Q: The target is a bacterial Sel1 repeat family protein, with this sequence: MSGRGALVTNRFGWRWLLAAMMVLLSCPFSSAFADPSSRHQLQALAGQGDANAQWMLGQALLTGSLGETDEAEAVRWLQLAADQGHVLAQRDMGMLYEQGQGVTQDVLEAFFWYSLASRQDSSRARLRRDALAAMLTVEQHEAIAARLKGWRPRK

The starting binder is a nanobody, numbered sequentially along its chain: QVQLVESGGGLVQAGGSLRLSCAASGFTSNIKMMWWYRQAPGKEREWVAAINSRNGRTWYADSVKGRFTISRDNAKNTVYLQMNSLKPEDTAVYYCNVLLGFPAPGDWDYWGQGTQVTVSA

The two are predicted to dock like this:
Amino acid sequence: MSGRGALVTNRFGWRWLLAAMMVLLSCPFSSAFADPSSRHQLQALAGQGDANAQWMLGQALLTGSLGETDEAEAVRWLQLAADQGHVLAQRDMGMLYEQGQGVTQDVLEAFFWYSLASRQDSSRARLRRDALAAMLTVEQHEAIAARLKGWRPRK
Amino acid sequence: QVQLVESGGGLVQAGGSLRLSCAASGFTSNIKMMWWYRQAPGKEREWVAAINSRNGRTWYADSVKGRFTISRDNAKNTVYLQMNSLKPEDTAVYYCNVLLGFPAPGDWDYWGQGTQVTVSA
Repeated sequence: MSGRGALVTNRFGWRWLLAAMMVLLSCPFSSAFADPSSRHQLQALAGQGDANAQWMLGQALLTGSLGETDEAEAVRWLQLAADQGHVLAQRDMGMLYEQGQGVTQDVLEAFFWYSLASRQDSSRARLRRDALAAMLTVEQHEAIAARLKGWRPRK
Repeated sequence: QVQLVESGGGLVQAGGSLRLSCAASGFTSNIKMMWWYRQAPGKEREWVAAINSRNGRTWYADSVKGRFTISRDNAKNTVYLQMNSLKPEDTAVYYCNVLLGFPAPGDWDYWGQGTQVTVSA
């Protein structure tokens, strides 16, 4: 049924495979993480309110991909992006509160942020939200439902 | 890194029982919670059960309460799912899951490869 496994077997095929491999190895992907001007540009866009830049900067501060970690600062940037409705930032805020990383652990806050991200079809957030729902009281569910009903993304 | 290996799945008749295992290896000292999820053919993955590895507290999805029991053996870094009174609706691939936080960009939780459970009518 599938005849798509055939490889190029003549002399030109080997040279193309080597060239493709060298292009992939020279991809600028690795240099972007170490580039000081790229870090500066990301910080400037985040400071101007760009939600995706805020999310990227927060991620970088959590992982150290730009050279250093600062979990408290990461939370501040991710919070700004999440407040604008950035779905991955909302999921990340949920994860940070669930684990108590960069913030004091808070299952209610985690459930709130995962619920917002789930509205935007984040499958990962839905899986976490559903697990946390079983850990909440009826009163806590009601409080979060009210908070979700009134929530609006910032401009 | 953490590696999770599920086992114990199989074919069973309705009303029967199975016991699933999830063995964790690698940097397991930071595991606070372990979860079971499942995914039936053509459906979204869904949560089944959770256990707090420190104090042993457990939680269950409504669809499995009273039939499934999650338990742990911390010395073996292993969590079990005892599944009794199995129904055809329990047919799924069962996944073990942990959440470890941010050591790297992208995915902060860890999943096993899954173990198939098939419940025949």

A: All structures and binding effects discussed here are computed, not measured.

Q: How does the first trial, p.Asp107Asn in CDR3, fare?

A: It comes out far behind the starting design in the prediction. The binder's Asp107 forms a salt bridge with target Arg124, whereas Asn, similar in shape but uncharged, holds no lasting contact. Binder Phe102 also slips off target Asp92. The lost charge pairing is the likely cause, and the starting design remains the running best.

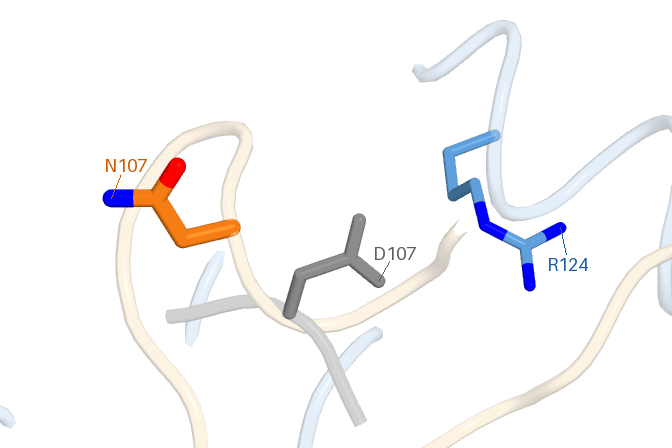
The p.Asp107Asn change beside target Arg124, with the old side chain in gray, the new one in orange and target residues in blue. These views use one predicted model apiece and draw its polar contacts as dashes; the text follows the consensus of the predictions, so the two can differ.

Q: What about p.Leu99Tyr/p.Gly101Gln/p.Pro105Ile, all in CDR3?

A: This variant is predicted to bind far worse and is dropped. In the running best, Leu99 lies against target Glu98, Gln99 and Arg128, and its backbone hydrogen-bonds to Gln99. Binder Gly101 grazes target Gln99 and Gln101, while Pro105 rests on target Thr63. The larger side chains may crowd the loop, but the variant cannot be placed reliably on the target, and no single change can be blamed.

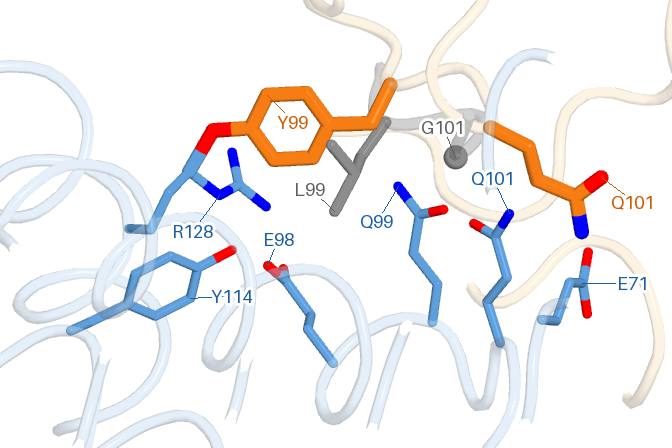
The p.Leu99Tyr/p.Gly101Gln changes, with target residues including Glu98, Gln99, Gln101 and Arg128.

Q: And p.Leu100Val, in the same loop?

A: It comes out behind in the prediction, so Leu100 stays. Both Leu and Val only brush target Gln99, and the contacts do not explain the loss.

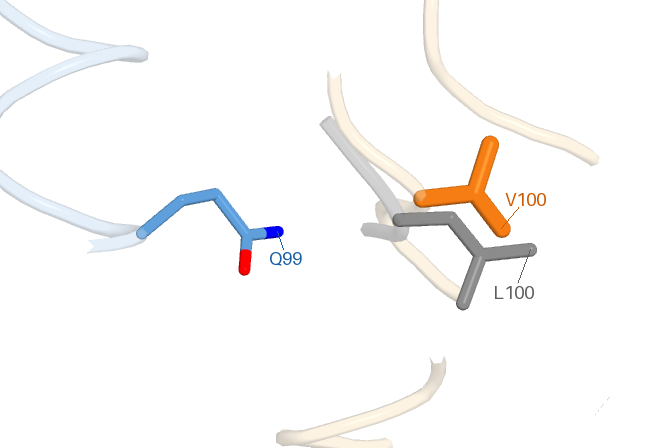
The p.Leu100Val change near target Gln99.

Q: What happens with p.Lys32Asn/p.Leu99Asp/p.Ala104Ser, spanning CDR1 and CDR3?

A: The prediction puts it far behind, and it is discarded. No dependable binding arrangement emerges. Binder Lys32 and Ala104 originally make only light contact, with target Gln99 and Thr63 respectively, while Leu99 is closely packed. Putting a negative Asp there, near target Glu98, is a plausible problem, though this trial does not isolate it.

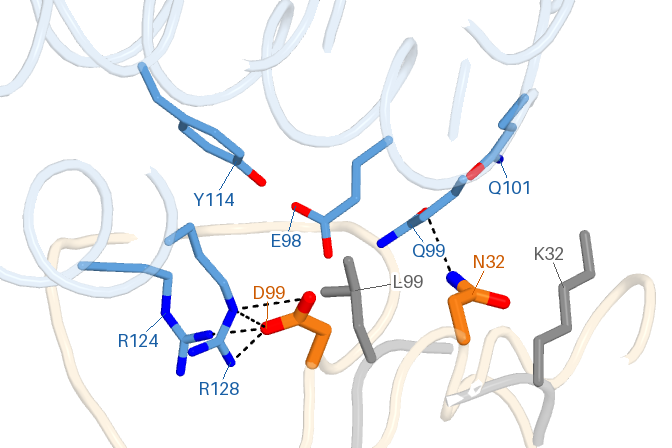
The p.Lys32Asn/p.Leu99Asp changes, with target residues including Glu98, Gln99 and Arg128.

Q: How does p.Phe102Arg in CDR3 do?

A: It is predicted to bind much worse, so Phe102 is kept. The binder's Phe ring nestles against target Leu62, Asp92, Met95, Leu96 and Gln101, with a backbone hydrogen bond to Gln101. Arg keeps none of this, and the binder shifts. Its Leu99 loses the hydrogen bond to target Gln99 and contact with Arg128, its Trp108 trades target Asp92 for Arg128, and its Pro103 meets target Gln99. A charged side chain seems ill suited to this largely nonpolar patch.

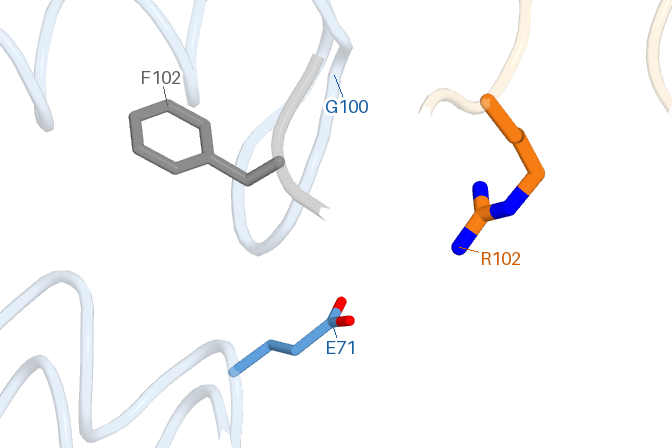
The p.Phe102Arg change with target Glu71 and Gly100, the old binder laid onto the new pose.

Q: What does the neighboring p.Pro103Thr do?

A: It comes out ahead in the prediction and becomes the running best. Binder Pro103 has no persistent contact, and Thr only skims target Thr63, which hardly accounts for the gain. Removing the proline ring may let the loop settle more comfortably.

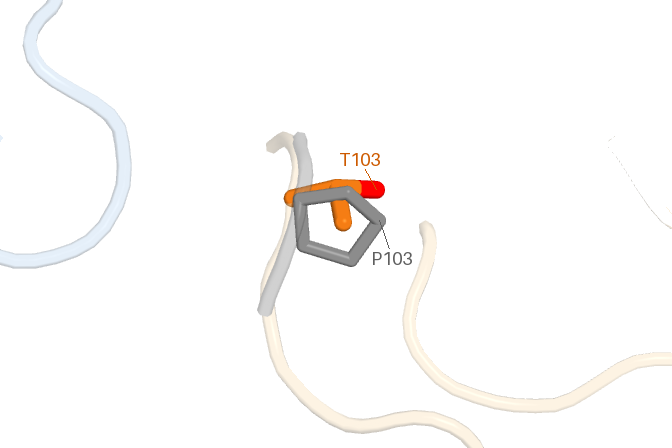
The p.Pro103Thr change, with no target residue close enough to be drawn.

Q: With Thr103 in place, what about p.Phe102Tyr?

A: Predicted binding is about the same, and the running best keeps Phe. Tyr preserves the packing against target Leu62 and Met95 and the backbone bond to target Gln101. It adds hydrogen bonds to target Gln59 and Asp92, and its packing moves from Asp92 and Leu96 to Gln59 and Thr63. The new bonds may merely repay the cost of taking a hydroxyl out of water.

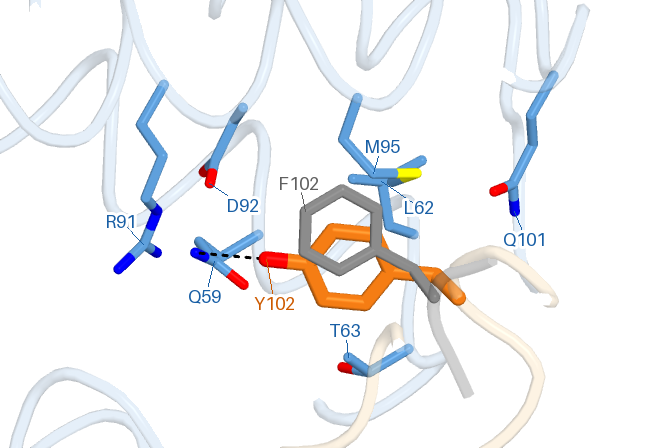
The p.Phe102Tyr change, with target residues including Gln59, Leu62, Thr63, Asp92 and Met95.

Q: And p.Pro105Asn, further along CDR3?

A: It comes out level in the prediction and is not adopted. Asn gives up the proline's contact with target Thr63, while binder Trp108 gains one with target Arg128. Either these offset each other or the Thr63 contact matters little.

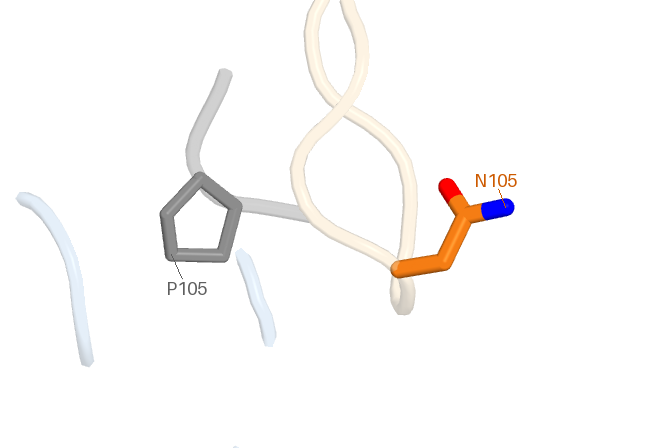
The p.Pro105Asn change, with the old binder laid onto the new pose and no target residue close enough to be drawn.

Q: What is the result of p.Gly101Trp in CDR3?

A: The variant falls far behind in the prediction, so Gly stays. Binder Gly101 lightly touches target Met95, Gln99 and Gln101, whereas Trp presses against target Gly100 and Gln101. Closer contact does not help here, perhaps because the large, rigid ring is hard for the loop to accommodate.

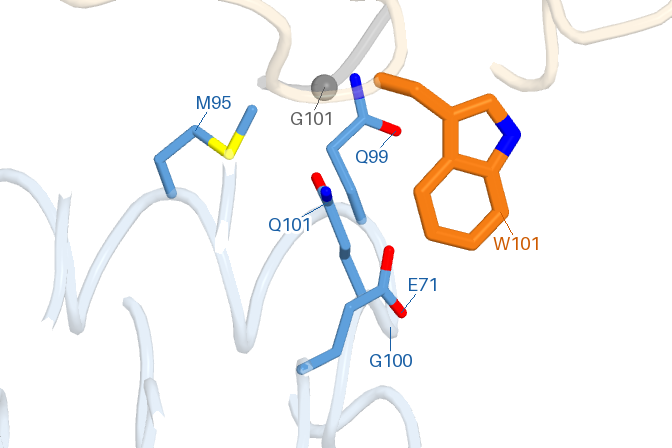
The p.Gly101Trp change, with target residues including Met95, Gln99, Gly100 and Gln101.

Q: How about p.Ala50Gly in CDR2?

A: It is predicted to bind better, and Gly50 joins Thr103 in the running best. Binder Ala50 just reaches target Met135, and Gly makes no lasting contact. Losing the methyl group might give nearby side chains more room, but the contacts alone do not explain the improvement.

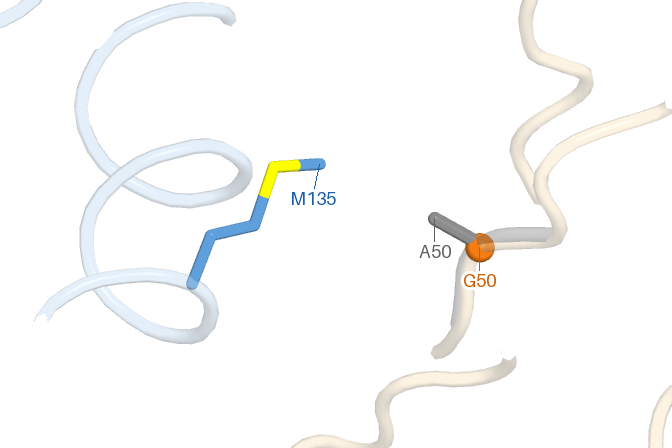
The p.Ala50Gly change near target Met135.

Q: Back in CDR3, what does p.Gly101Pro give?

A: The prediction shows essentially no difference, and the change is left out. Pro still grazes target Gln99 and Gln101, though no longer Met95. Binder Glu44 loses its packing against target Arg126, and binder Phe102 loses target Asp92 and Leu96. Since rigid Pro is tolerated, this position apparently does not need glycine's flexibility.

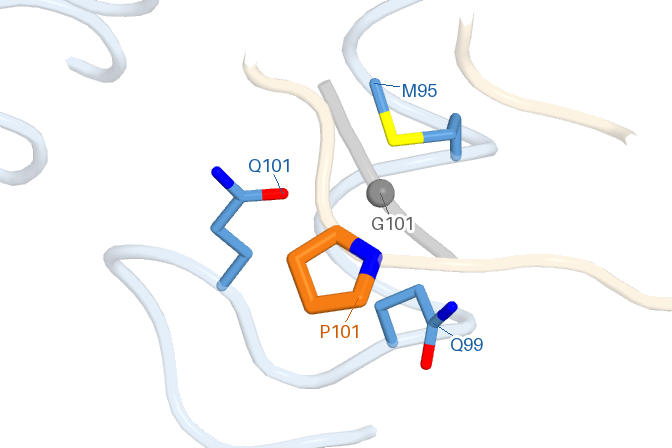
The p.Gly101Pro change beside target Met95, Gln99 and Gln101.

Q: What about p.Ala104Met/p.Gly106Phe/p.Trp108Glu, also in CDR3?

A: Much worse binding is predicted, and the running best stands. There, Ala104 brushes target Thr63, the Gly106 backbone hydrogen-bonds to target Gln59 and Arg124, and Trp108 lies against target Arg91, Met95, Arg124 and Arg128. The variant has no trustworthy placement. Glu could pair with the arginines but lacks the broad face of Trp, and Phe may disturb the backbone at 106. Their effects cannot be separated.

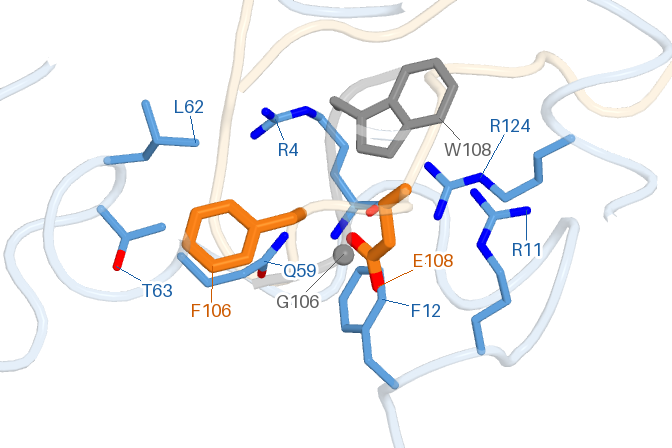
The p.Gly106Phe/p.Trp108Glu changes, with target residues including Gln59, Thr63 and Arg124, the variant laid onto the earlier design's pose.

Q: How does p.Gly101Ile/p.Phe102Met/p.Ala104Ser in that loop fare?

A: It comes out ahead in the prediction, and all three changes enter the running best. Binder Ile101 leans on target Gln101, which Gly only grazed. Met102, nonpolar like Phe but more pliable, keeps target Leu62, Met95 and the backbone bond to Gln101, exchanging Asp92 and Leu96 for Thr63. Ser104 brushes target Thr63 as Ala did. Elsewhere, framework Tyr37 gains a hydrogen bond to target Arg128, while binder Leu99 stops packing against target Met95 and Gln99. The loop may fit better overall, but no one change can take the credit.

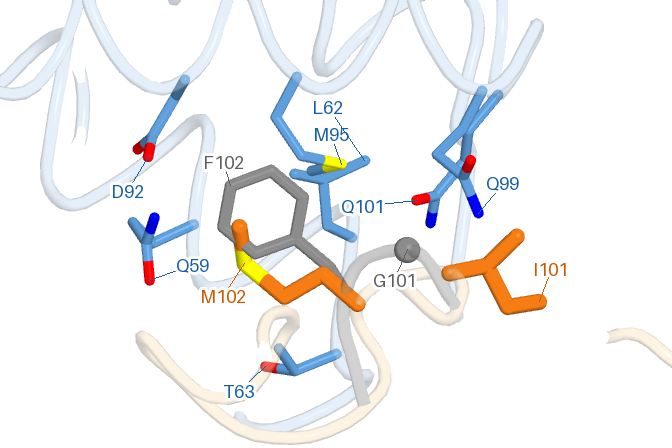
The p.Gly101Ile/p.Phe102Met changes, with target residues including Leu62, Thr63, Met95 and Gln101.

Q: What happens with p.Ile101Tyr/p.Pro105Thr/p.Asp109Phe in CDR3?

A: This set lands far behind in the prediction and is not kept. In the running best, Ile101 contacts target Gln101, Pro105 rests on target Thr63, and Asp109 forms a salt bridge with target Arg124. How the variant would sit is uncertain. Phe cannot form that bridge, and Tyr puts a large ring where Trp fared poorly, so either could contribute.

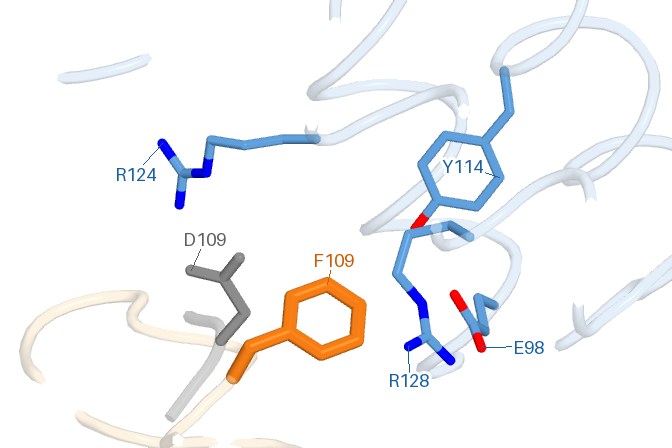
The p.Asp109Phe change with target Glu98, Tyr114, Arg124 and Arg128, the variant laid onto the earlier design's pose.

Q: And p.Leu100Trp in CDR3?

A: It is predicted to bind worse, so Leu100 remains. Trp only skims target Gln99, just as Leu does, although binder Leu99 regains its packing against that residue. The contacts leave the loss unexplained. With the smaller Val also behind, Leu may help shape the loop.

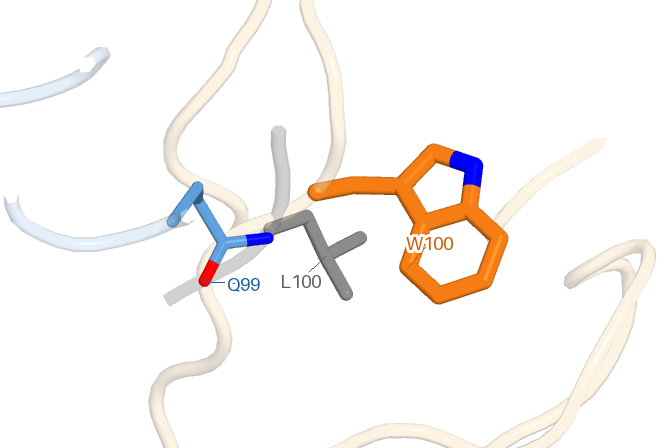
The p.Leu100Trp change near target Gln99.

Q: Which design is best overall?

A: The one carrying p.Ala50Gly/p.Gly101Ile/p.Phe102Met/p.Pro103Thr/p.Ala104Ser. It is predicted to bind far better than the starting design, with a confidently modelled interface. Its sequence is: QVQLVESGGGLVQAGGSLRLSCAASGFTSNIKMMWWYRQAPGKEREWVAGINSRNGRTWYADSVKGRFTISRDNAKNTVYLQMNSLKPEDTAVYYCNVLLIMTSPGDWDYWGQGTQVTVSA

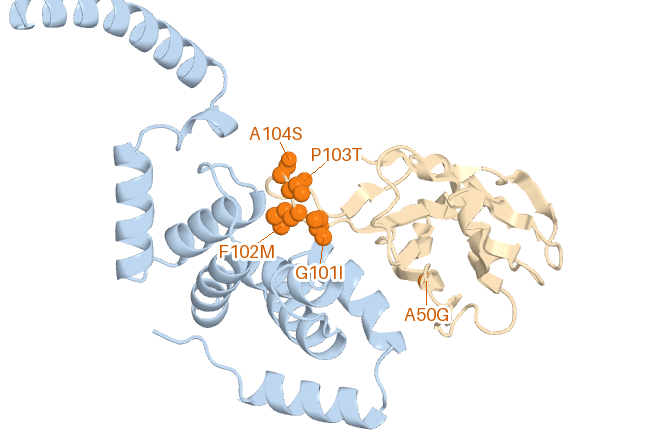
The whole final complex, with the target in pale blue, the binder in pale orange and the side chains that differ from the start as orange spheres.

Q: What does this target want from a binder?

A: The predictions favor an uncharged, largely nonpolar side chain at binder position 102, against target Leu62 and Met95. Phe, Tyr and Met all fit, with the backbone bonded to target Gln101. They also favor acidic residues near target Arg124. Asp109 makes that salt bridge in the final model, and Asp107 seems worth keeping, although its own bridge no longer appears there. Binder Leu99, Gly106 and Trp108 hold the target surface around Glu98, Met95, Arg124 and Arg128. Like Asp109, they are changed only in combinations, so their individual importance is inferred.

Outside CDR3, the modelled interface uses aromatic side chains. Binder Trp35, Tyr37, Trp47, Trp59 and Trp111 cover the target helix from Leu127 to Met135, while binder Glu44 pairs with target Arg126. No trial tests these positions.

At the edges, the predictions favor Gly50, Leu100 and Thr103 in the binder, with Ile101 alongside Met102 and Ser104. They argue against Arg at 102, Asn at 107, large aromatic rings at 101, and Val or Trp at 100.